# Minibinder side chains at an exposed strand of dihydroneopterin aldolase

Target, dihydroneopterin aldolase from Nostocales: MLDFGIVSFLPNIIIFSNFTKEYLQETKSQPKVEINAELREMTEDFDFQLENYTIFHHGFTHNININVQYQYVKGIENGQYPDFLKLEQDIKQFLVNYPNETDFWEIINKELAKMLLVKYPQLSSITLKIHVQPDVKVTRPRSSTVTLTRYQQ

Starting binder, 65 residues: MLRAKYRVNGDTELEAIIDDDGDVELFLNGKKVDASSLLSKSDRYIARFLSAFRSVFKNPSFKEE

Predicted complex (target, then binder):
């Protein structure tokens, strides 16, 4: 298959592909504005999960789950999509090297989200949920969810 | 086990489930699909899927370790 002209499965995308040719040639059977408006409203997101990750913090070992979700800046090109396995590595490196052993998980989570949004400018937003699993010492589950969004700039 | 999901417009999704042995299963809107059939497509929508999951598709053995 060699047709890179098809954008999505929405009926408007099929019409957009045809009218992309007509846009250049100025042939109109339907309003181009409607087609462009629907493409401007296209949304993409990606999520993945890190389960049962073991990390040392506050002098003992925790088992945590991390849910990662992000959205892309408008107009992202195919080569700009981040490699989510690299993000996984970055998250693990950040947590292993986190310097302040007295910080609450909420603070760690916020700093992690900041680091990822700085490192990956092609993301318009990122949501991280850290869930610390209960164990014999800490029977209450704890979770932190942070969303950072890049606005206008 | 690693789960990853790409969504567009909140109603079209490609999910990859990577087990501990490195074997990969792909689901398009909940239906299992072959990686080779996705890799052979070149339309813009599929290209976005392939770009978002490129590490999975760059390993054609899907972990023959």
């Amino acid at each position: 298959m060699l047709d890179f002209g098809i954008v999505s499965f929405l009926p408007n995308i099929i019409i957009f592909s045809n009218f992309t040719k007509e846009y250049l040639q100025e042939t109109k059977s339907q309003p181009k504005v409607e087609i462009n408006a629907e493409l401007r409203e296209m949304t993409e997101d990606f999520d993945f999960q890190l389960e049962n990750y073991t990390i040392f913090h506050h002098g003992f070992t925790h088992n945590i789950n991390i849910n990662v979700q992000y959205q892309y800046v408008k107009g992202i090109e195919n080569g700009q999509y981040p490699d989510f396995l690299k993000l996984e590595q970055d998250i693990k490196q950040f947590l292993v090297n986190y310097p302040n052993e007295t910080d609450f998980w909420e603070i760690i989570n916020k700093e992690l989200a900041k680091m990822l949004l700085v490192k990956y400018p092609q993301l318009s937003s990122i949501t991280l949920k850290i869930h610390v699993q209960p164990d014999v010492k800490v029977t209450r589950p704890r979770s932190s969810t942070v969303t950072l969004t890049r606005y206008q700039q | 086990m690693l789960r990853a999901k790409y969504r567009v417009n909140g109603d079209t999704e490609l999910e990859a489930i990577i087990d501990d042995d490195g074997d990969v299963e792909l689901f398009l809107n909940g239906k299992k699909v072959d990686a080779s059939s996705l890799l052979s497509k070149s339309d813009r929508y599929i290209a976005r899927f392939l770009s978002a999951f490129r590490s999975v598709f760059k390993n054609p053995s899907f972990k023959e370790e």

The site had two parts. The binder's first strand paired with the target's strand from Glu44 to Gln49, with hydrogen bonds continuing to the target's Thr43. Beside it, the binder's second helix lay against an aromatic patch formed by the target's Phe46, Tyr81 and Phe84, bordered by Glu44 and Asp83.

All structures and binding effects here were predicted by computer, and none was measured. Each design was made from the best one so far, called the parent, and compared with it. Changes always refer to binder residues.

## The approach to the helix and the paired strand

The first design changed Asp43 to Phe and Tyr45 to Gln, and the calculation disfavored it. Neither original residue, in the loop and the second helix respectively, had held a consistent contact. Phe43 now rested against the target's Tyr23 and made a backbone hydrogen bond to it, while Gln45 only grazed that ring. The binder's Arg54 lost its packing against the target's Asp83, so contacts gained outside the site may have come at a cost within it.

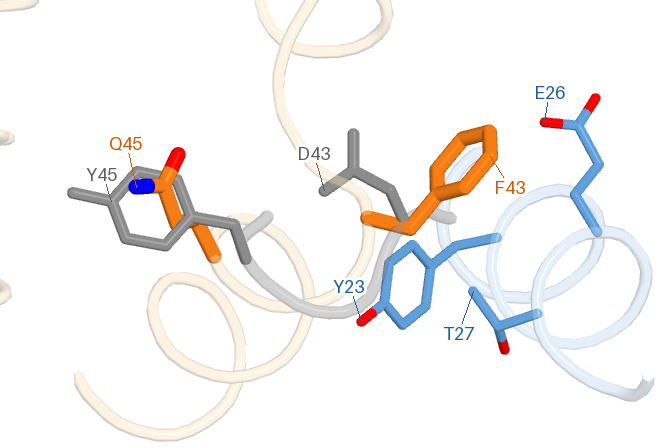
Asp43 to Phe and Tyr45 to Gln near the target's Tyr23, with old side chains in gray, new ones in orange and target residues in blue. Dashes in these pictures mark polar contacts in a single prediction; the text follows the consensus of the predictions, so the two can differ.

With Ala4 to Lys and Arg48 to Tyr, the modelled interface deteriorated sharply. No reliable binding arrangement emerged. In the parent, Ala4 on the strand faced the target's Phe46 and Phe84, and Arg48 on the helix made a salt bridge to the target's Glu44 and a hydrogen bond to its Tyr81. Putting a charge against the rings and removing one beside the acid could each have been costly.

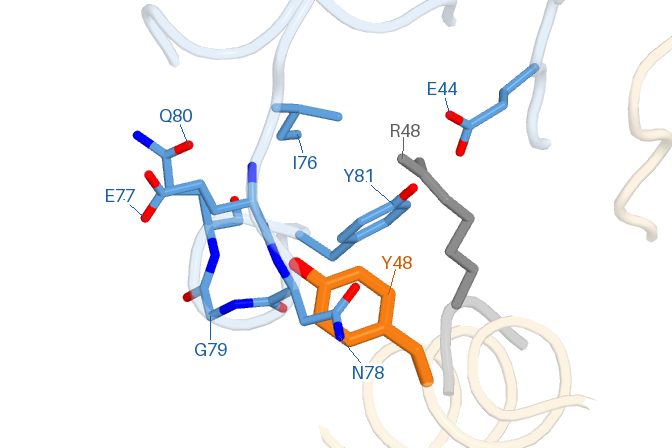
Arg48 to Tyr, overlaid on the parent's pose near the target's Glu44, Asn78 and Tyr81.

Lys5 to Leu together with Ile18 to Val was predicted to be very harmful. Leu5 kept the backbone hydrogen bond to the target's Asp47 and leaned against that residue. On the second strand, Val18 lost the faint contact Ile18 had with the target's Phe84, and the binder moved. A hydrocarbon is probably a poorer neighbor for a carboxylate than lysine is, although these small contact differences hardly explain so large a drop.

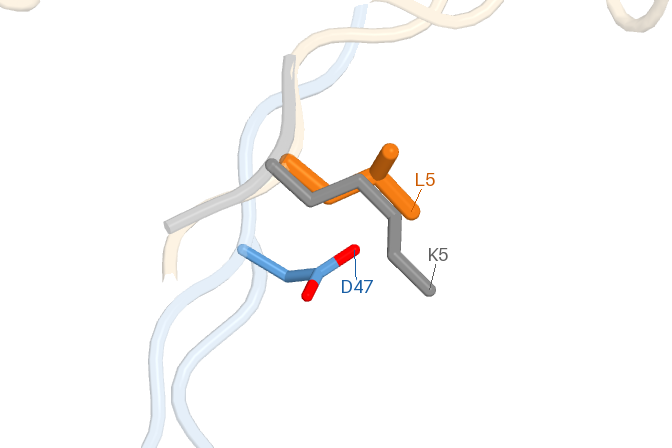
Lys5 to Leu beside the target's Asp47, with the parent overlaid on the new pose.

The calculation strongly disfavored the next pair, Lys5 to Asp and Ala47 to Val. The backbone bond at position 5 survived, but Asp5 placed a negative charge close to the target's Asp47. Val47 in the helix pressed against the target's Asn78, which alanine had only brushed, and the binder repositioned. Charge repulsion was a plausible cause, suggesting that backbone pairing alone does not make a strand fit.

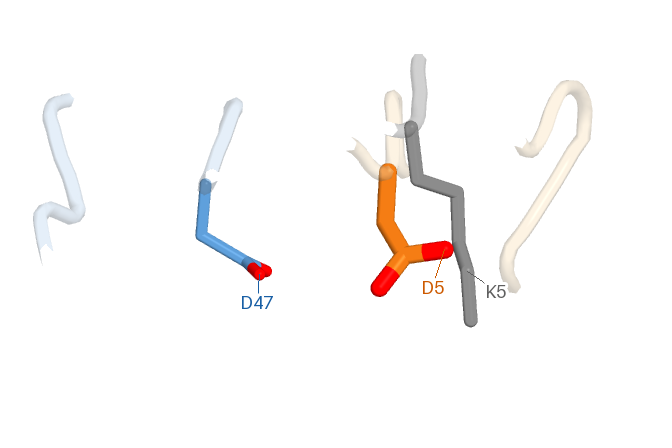
Lys5 to Asp next to the target's Asp47.

Changing Met1 to Gln and Arg44 to Leu was predicted to be harmless, with no real gain. The terminal residue still just skimmed the target's Glu51. Leu44 in the helix met the target's Glu38 and Leu39, where arginine had lacked a stable partner. As the binder shifted, its Arg48 added hydrogen bonds to the target's Asn78 and the backbone of Ile76. The added contacts brought no net benefit, and the parent stayed.

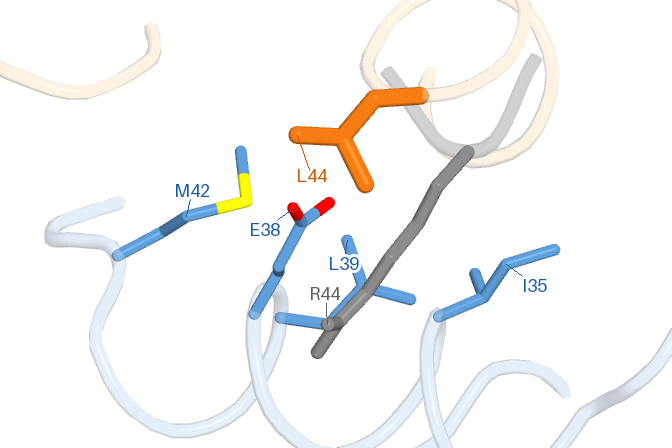
Arg44 to Leu near the target's Glu38 and Leu39, with the parent overlaid on the new pose.

## The aromatic patch and its acidic border

Ser42 to Tyr with Ala52 to Lys made the modelled interface deteriorate. Loop position 42 stayed clear of the target. In the helix, Ala52 had sat against the target's Phe46, and lysine extended from there to Tyr72 and Tyr81. The binder shifted, its Ser51 losing the target's Asn78 and Tyr81 and its Arg54 no longer lying against Asp83. A long, charged side chain may have been awkward among these rings, with no acid to pair with.

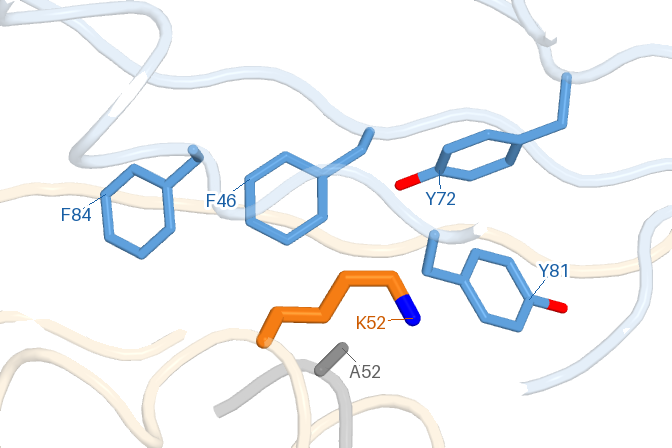
Ala52 to Lys among the target's Phe46, Tyr72, Tyr81 and Phe84, with the parent overlaid on the new pose.

A design carrying Ala4 to Asn and Arg54 to Glu was heavily disfavored. The calculation could not place the binder with confidence. In the parent, Arg54 on the helix had hydrogen-bonded to the backbone of the target's Tyr81 and lain against Asp83. Glutamate could not donate that bond and might have repelled the acid, while Asn4 would have brought a polar amide against the target's phenylalanines.

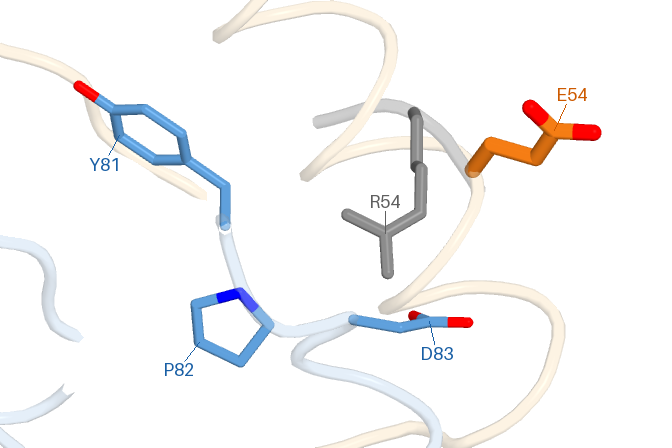
Arg54 to Glu, overlaid on the parent's pose beside the target's Tyr81, Pro82 and Asp83.

Ala4 to Tyr and Lys5 to Tyr, adjacent changes on the strand, were predicted to do great harm. There was no trustworthy complex to inspect. Tyr4 may have been too bulky for the space by the target's Phe46 and Phe84, and Tyr5 removed the positive charge beside its Asp47.

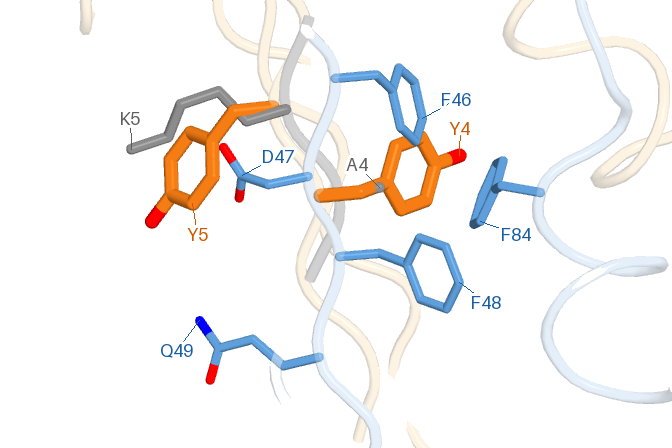
Ala4 to Tyr and Lys5 to Tyr, overlaid on the parent's pose near the target's Phe46, Asp47 and Phe84.

After Ala4 to Leu and Ser42 to Thr, the modelled interface was about as good as before. Leu4 kept the target's Phe46 and Phe84 and reached Phe48 as well, while Thr42 made no lasting contact. The binder adjusted, and among the contacts it gave up was the backbone bond from its Arg3 to the target's Gln49. Position 4 thus had room for a larger aliphatic group, perhaps at the price of some strand pairing. Neither change was kept.

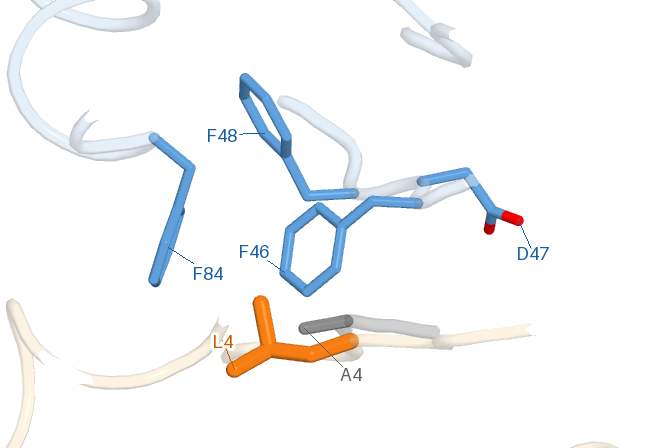
Ala4 to Leu against the target's Phe46, Phe48 and Phe84, with the parent overlaid on the new pose.

Arg7 to Asn, combined with Lys41 to Leu, was disfavored by the calculation. On the strand, Asn7 retained the backbone hydrogen bond to the target's Asp45, but arginine's salt bridge and packing with that residue were gone. Loop position 41 had no regular target contact in either form, making the missing charge pair the likelier explanation.

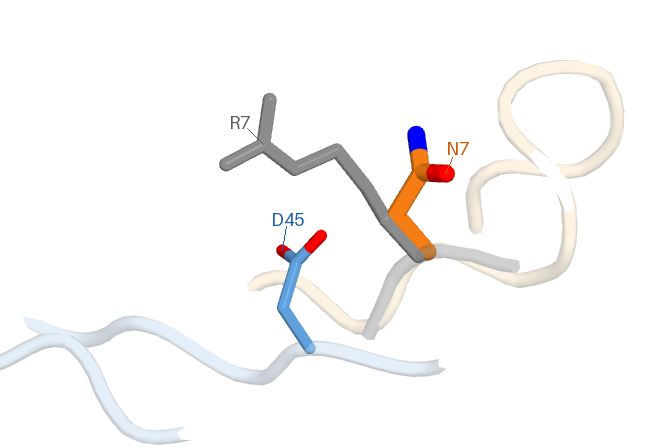
Arg7 to Asn opposite the target's Asp45, with the parent overlaid on the new pose.

Asp43 to Ala and Ala52 to Tyr were together predicted to be harmful. Ala43 found the target's Leu85, but Tyr52 left Phe46 and made only glancing contact with the target's Phe16 and Thr20. In the altered arrangement, the binder's Phe53 also came off Phe46, and its Ser51 lost the target's Asn78 and Tyr81. The large ring apparently did not fit where alanine had been.

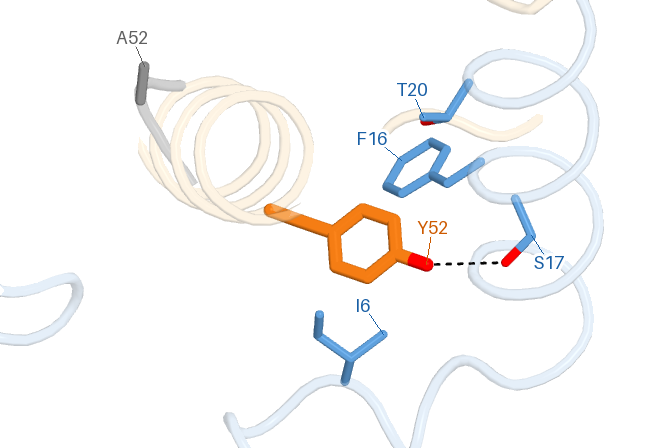
Ala52 to Tyr near the target's Phe16 and Thr20, with the parent overlaid on the new pose.

With Leu2 to Lys and Ala52 to Asn, the modelled interface improved. Near the start of the strand, Lys2 traded leucine's contact with the target's Phe84 for a salt bridge to Glu88. The binder shifted, with Asn52 staying on the target's Phe46, adding Tyr81 and hydrogen-bonding to Tyr72. A compact, neutral amide seemed to suit this recess better than lysine or tyrosine had, though the new salt bridge could equally have supplied the gain. This design became the parent.

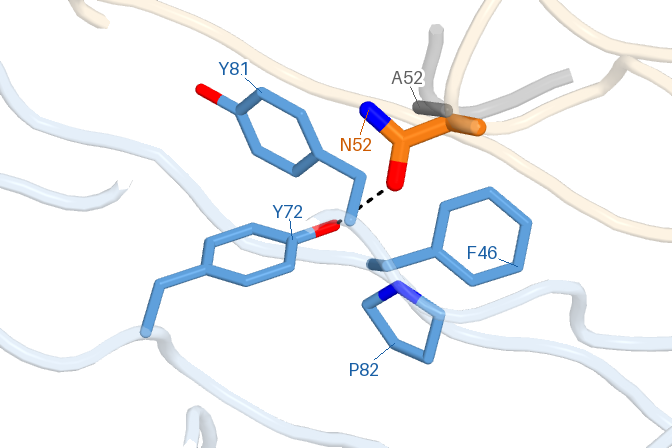
Ala52 to Asn among the target's Phe46, Tyr72 and Tyr81.

## Strand pairing and the helix face

Changing Arg54 to Glu and Ser55 to Asp was strongly disfavored. Glu54 lost the bond to the backbone of the target's Tyr81 and scarcely reached Asp83. Ser55 had hydrogen-bonded to the target's Asp83 and touched Leu85, whereas Asp55 made a backbone bond to Asp83 and put its own negative charge close by. The binder moved, and its Ser51 lost its contacts too. Crowding acids around a target acid probably destabilized this part of the interface.

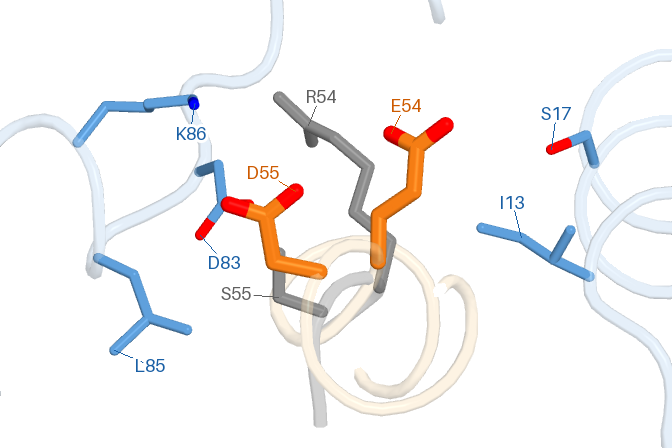
Arg54 to Glu and Ser55 to Asp near the target's Asp83 and Leu85, with the parent overlaid on the new pose.

The modelled interface deteriorated severely with Arg3 to Pro and Arg44 to Lys. No dependable bound structure was obtained. Arg3 had paired through its backbone with the target's Gln49, and proline both lacks an amide hydrogen and tends to distort strands. It was a stronger suspect than the conservative change at position 44, where arginine had only brushed the target's Met42.

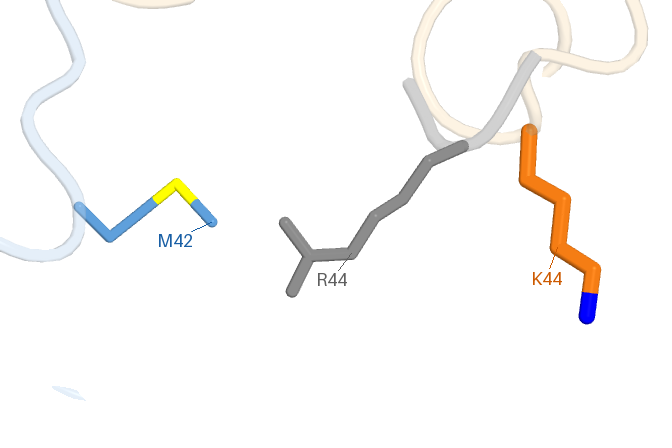
Arg44 to Lys, overlaid on the parent's pose near the target's Met42.

Arg3 to Lys plus Ser51 to Asp was predicted to be harmful. Lys3 kept the charge but lost the backbone bond to the target's Gln49, remaining only loosely near the target strand. In the helix, Asp51 still touched the target's Tyr81, but its hydrogen bond went to the backbone of Gly79 instead of Asn78. The binder's Asn52 also slipped off Tyr81. Since lysine can pair as arginine does, the lost strand bond may have reflected the binder's overall movement.

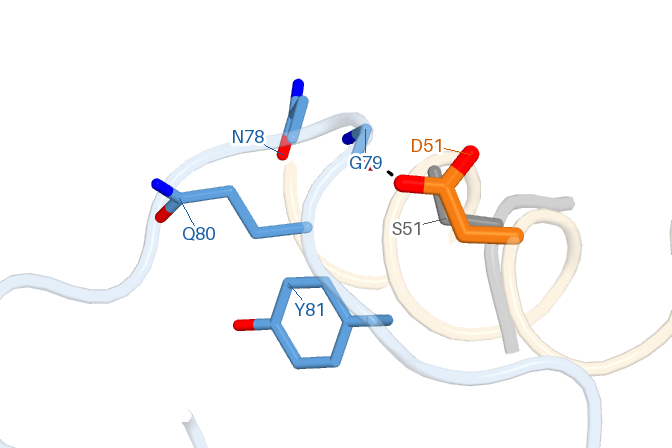
Ser51 to Asp beside the target's Asn78, Gly79 and Tyr81.

The helix changes Phe53 to Ile and Val56 to Tyr were disfavored by a wide margin. Phe53 had spanned the target's Phe46 and Phe84, but Ile53 reached only Phe84. Tyr56 kept valine's contact with Phe84 and added the target's Leu85, while the binder's Ser51 lost its partners. Uncovering Phe46, adding bulk at position 56, or both may have spoiled the fit.

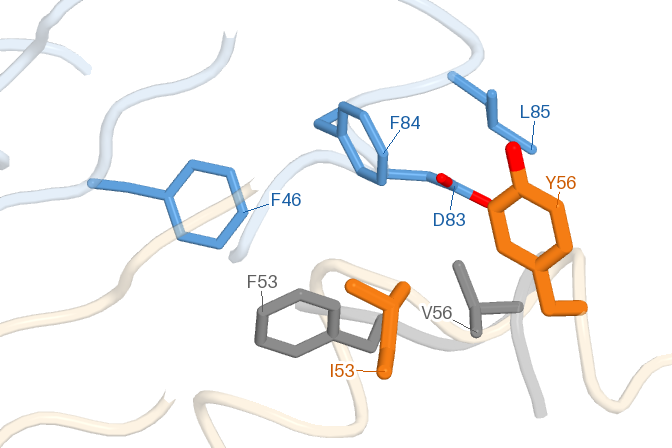
Phe53 to Ile and Val56 to Tyr against the target's Phe46, Phe84 and Leu85.

When Tyr6 went to His and Arg54 to Glu, the modelled interface deteriorated. On the strand, His6 preserved the hydrogen bond to the target's Glu44 and contact with Phe46, but exchanged packing against Glu44 and Tyr72 for Tyr81. Glu54 had no consistent partner, and the shifted binder lost a bond from its Asn9 to the target's Thr43. Every design with Glu54 had fared poorly, which pointed to that charge reversal, although it was never tested alone.

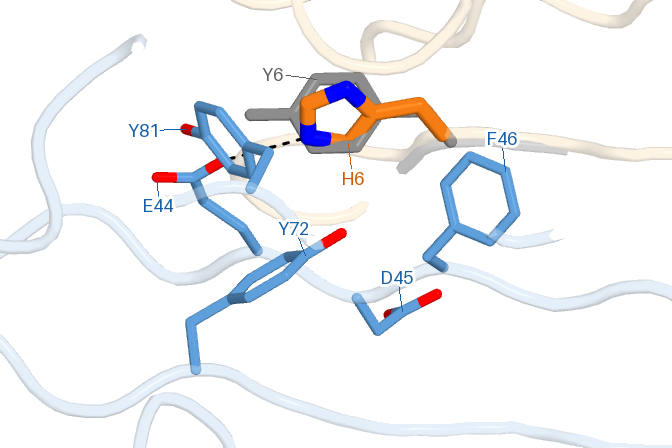
Tyr6 to His near the target's Glu44, Phe46, Tyr72 and Tyr81, with the parent overlaid on the new pose.

Asn52 to Gln together with Phe53 to Thr was favored by the calculation. Gln52 kept the contacts with the target's Phe46 and Tyr81 and the hydrogen bond to Tyr72, and gained a backbone-to-backbone bond with Phe84. Thr53, though small, still touched both target phenylalanines, unlike Ile53 earlier. The binder's Val56 gained the target's Leu85, while its Ser51 lost its contacts and its Arg48 lost the hydrogen bond to Tyr81. The longer amide and smaller neighbor may together have let the helix settle closer to Phe84. Both changes passed into the new parent.

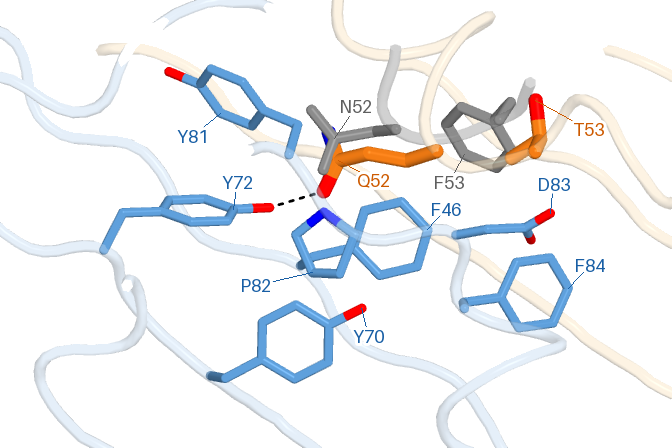
Asn52 to Gln and Phe53 to Thr among the target's Phe46, Tyr72, Tyr81 and Phe84.

Ala4 to Arg with Arg48 to Gly was predicted to be highly damaging. The binder's placement became uncertain. Arg4 would have brought a large, charged group to the target's Phe46 and Phe84. Gly48 removed the side chain that had paired with the target's Glu44, hydrogen-bonded to Asn78 and lain on Tyr81, and glycine also tends to weaken helices.

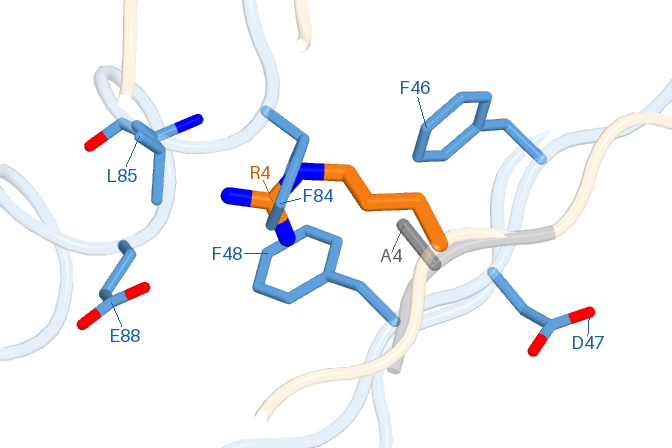
Ala4 to Arg, overlaid on the parent's pose near the target's Phe46, Phe48 and Phe84.

## The interface as a whole

The best design carried Leu2 to Lys, Ala52 to Gln (by way of Asn) and Phe53 to Thr. The calculation favored it far above the start and modelled its interface with confidence.

Its sequence: MKRAKYRVNGDTELEAIIDDDGDVELFLNGKKVDASSLLSKSDRYIARFLSQTRSVFKNPSFKEE

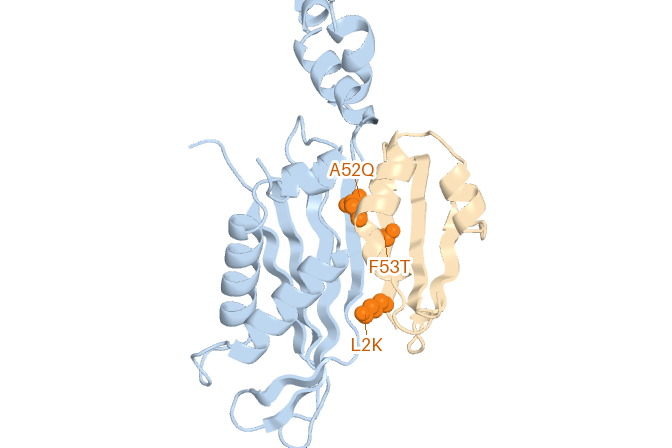
The whole final complex, with the target in pale blue, the binder in pale orange and side chains that differ from the start as orange spheres.

Because the changes came in pairs, the preferences of single positions remained inferences. The predictions favored a binder strand paired through residues 3, 5, 7 and 9 with the target's Gln49, Asp47, Asp45 and Thr43. They also favored positive side chains near the target's acids: Lys2 by Glu88, Lys5 by Asp47, Arg7 by Asp45, Arg48 by Glu44 and Arg54 by Asp83.

At the aromatic patch, the calculation preferred a modest nonpolar residue at binder position 4, either Ala or Leu, and Tyr at position 6. It favored a neutral amide at 52 that could hydrogen-bond to the target's Tyr72, and a residue at 53 that touched both Phe46 and Phe84, for which Thr sufficed beside Gln52. The binder's Ser55 and Val56 completed the contact with the target's Asp83, Phe84 and Leu85.

The predictions argued against acids at binder positions 5, 54 and 55, proline in the paired strand, polar or charged groups at 4, lysine at 52, and tyrosine at 4, 52 or 56. Extra contacts outside the site brought no predicted gain.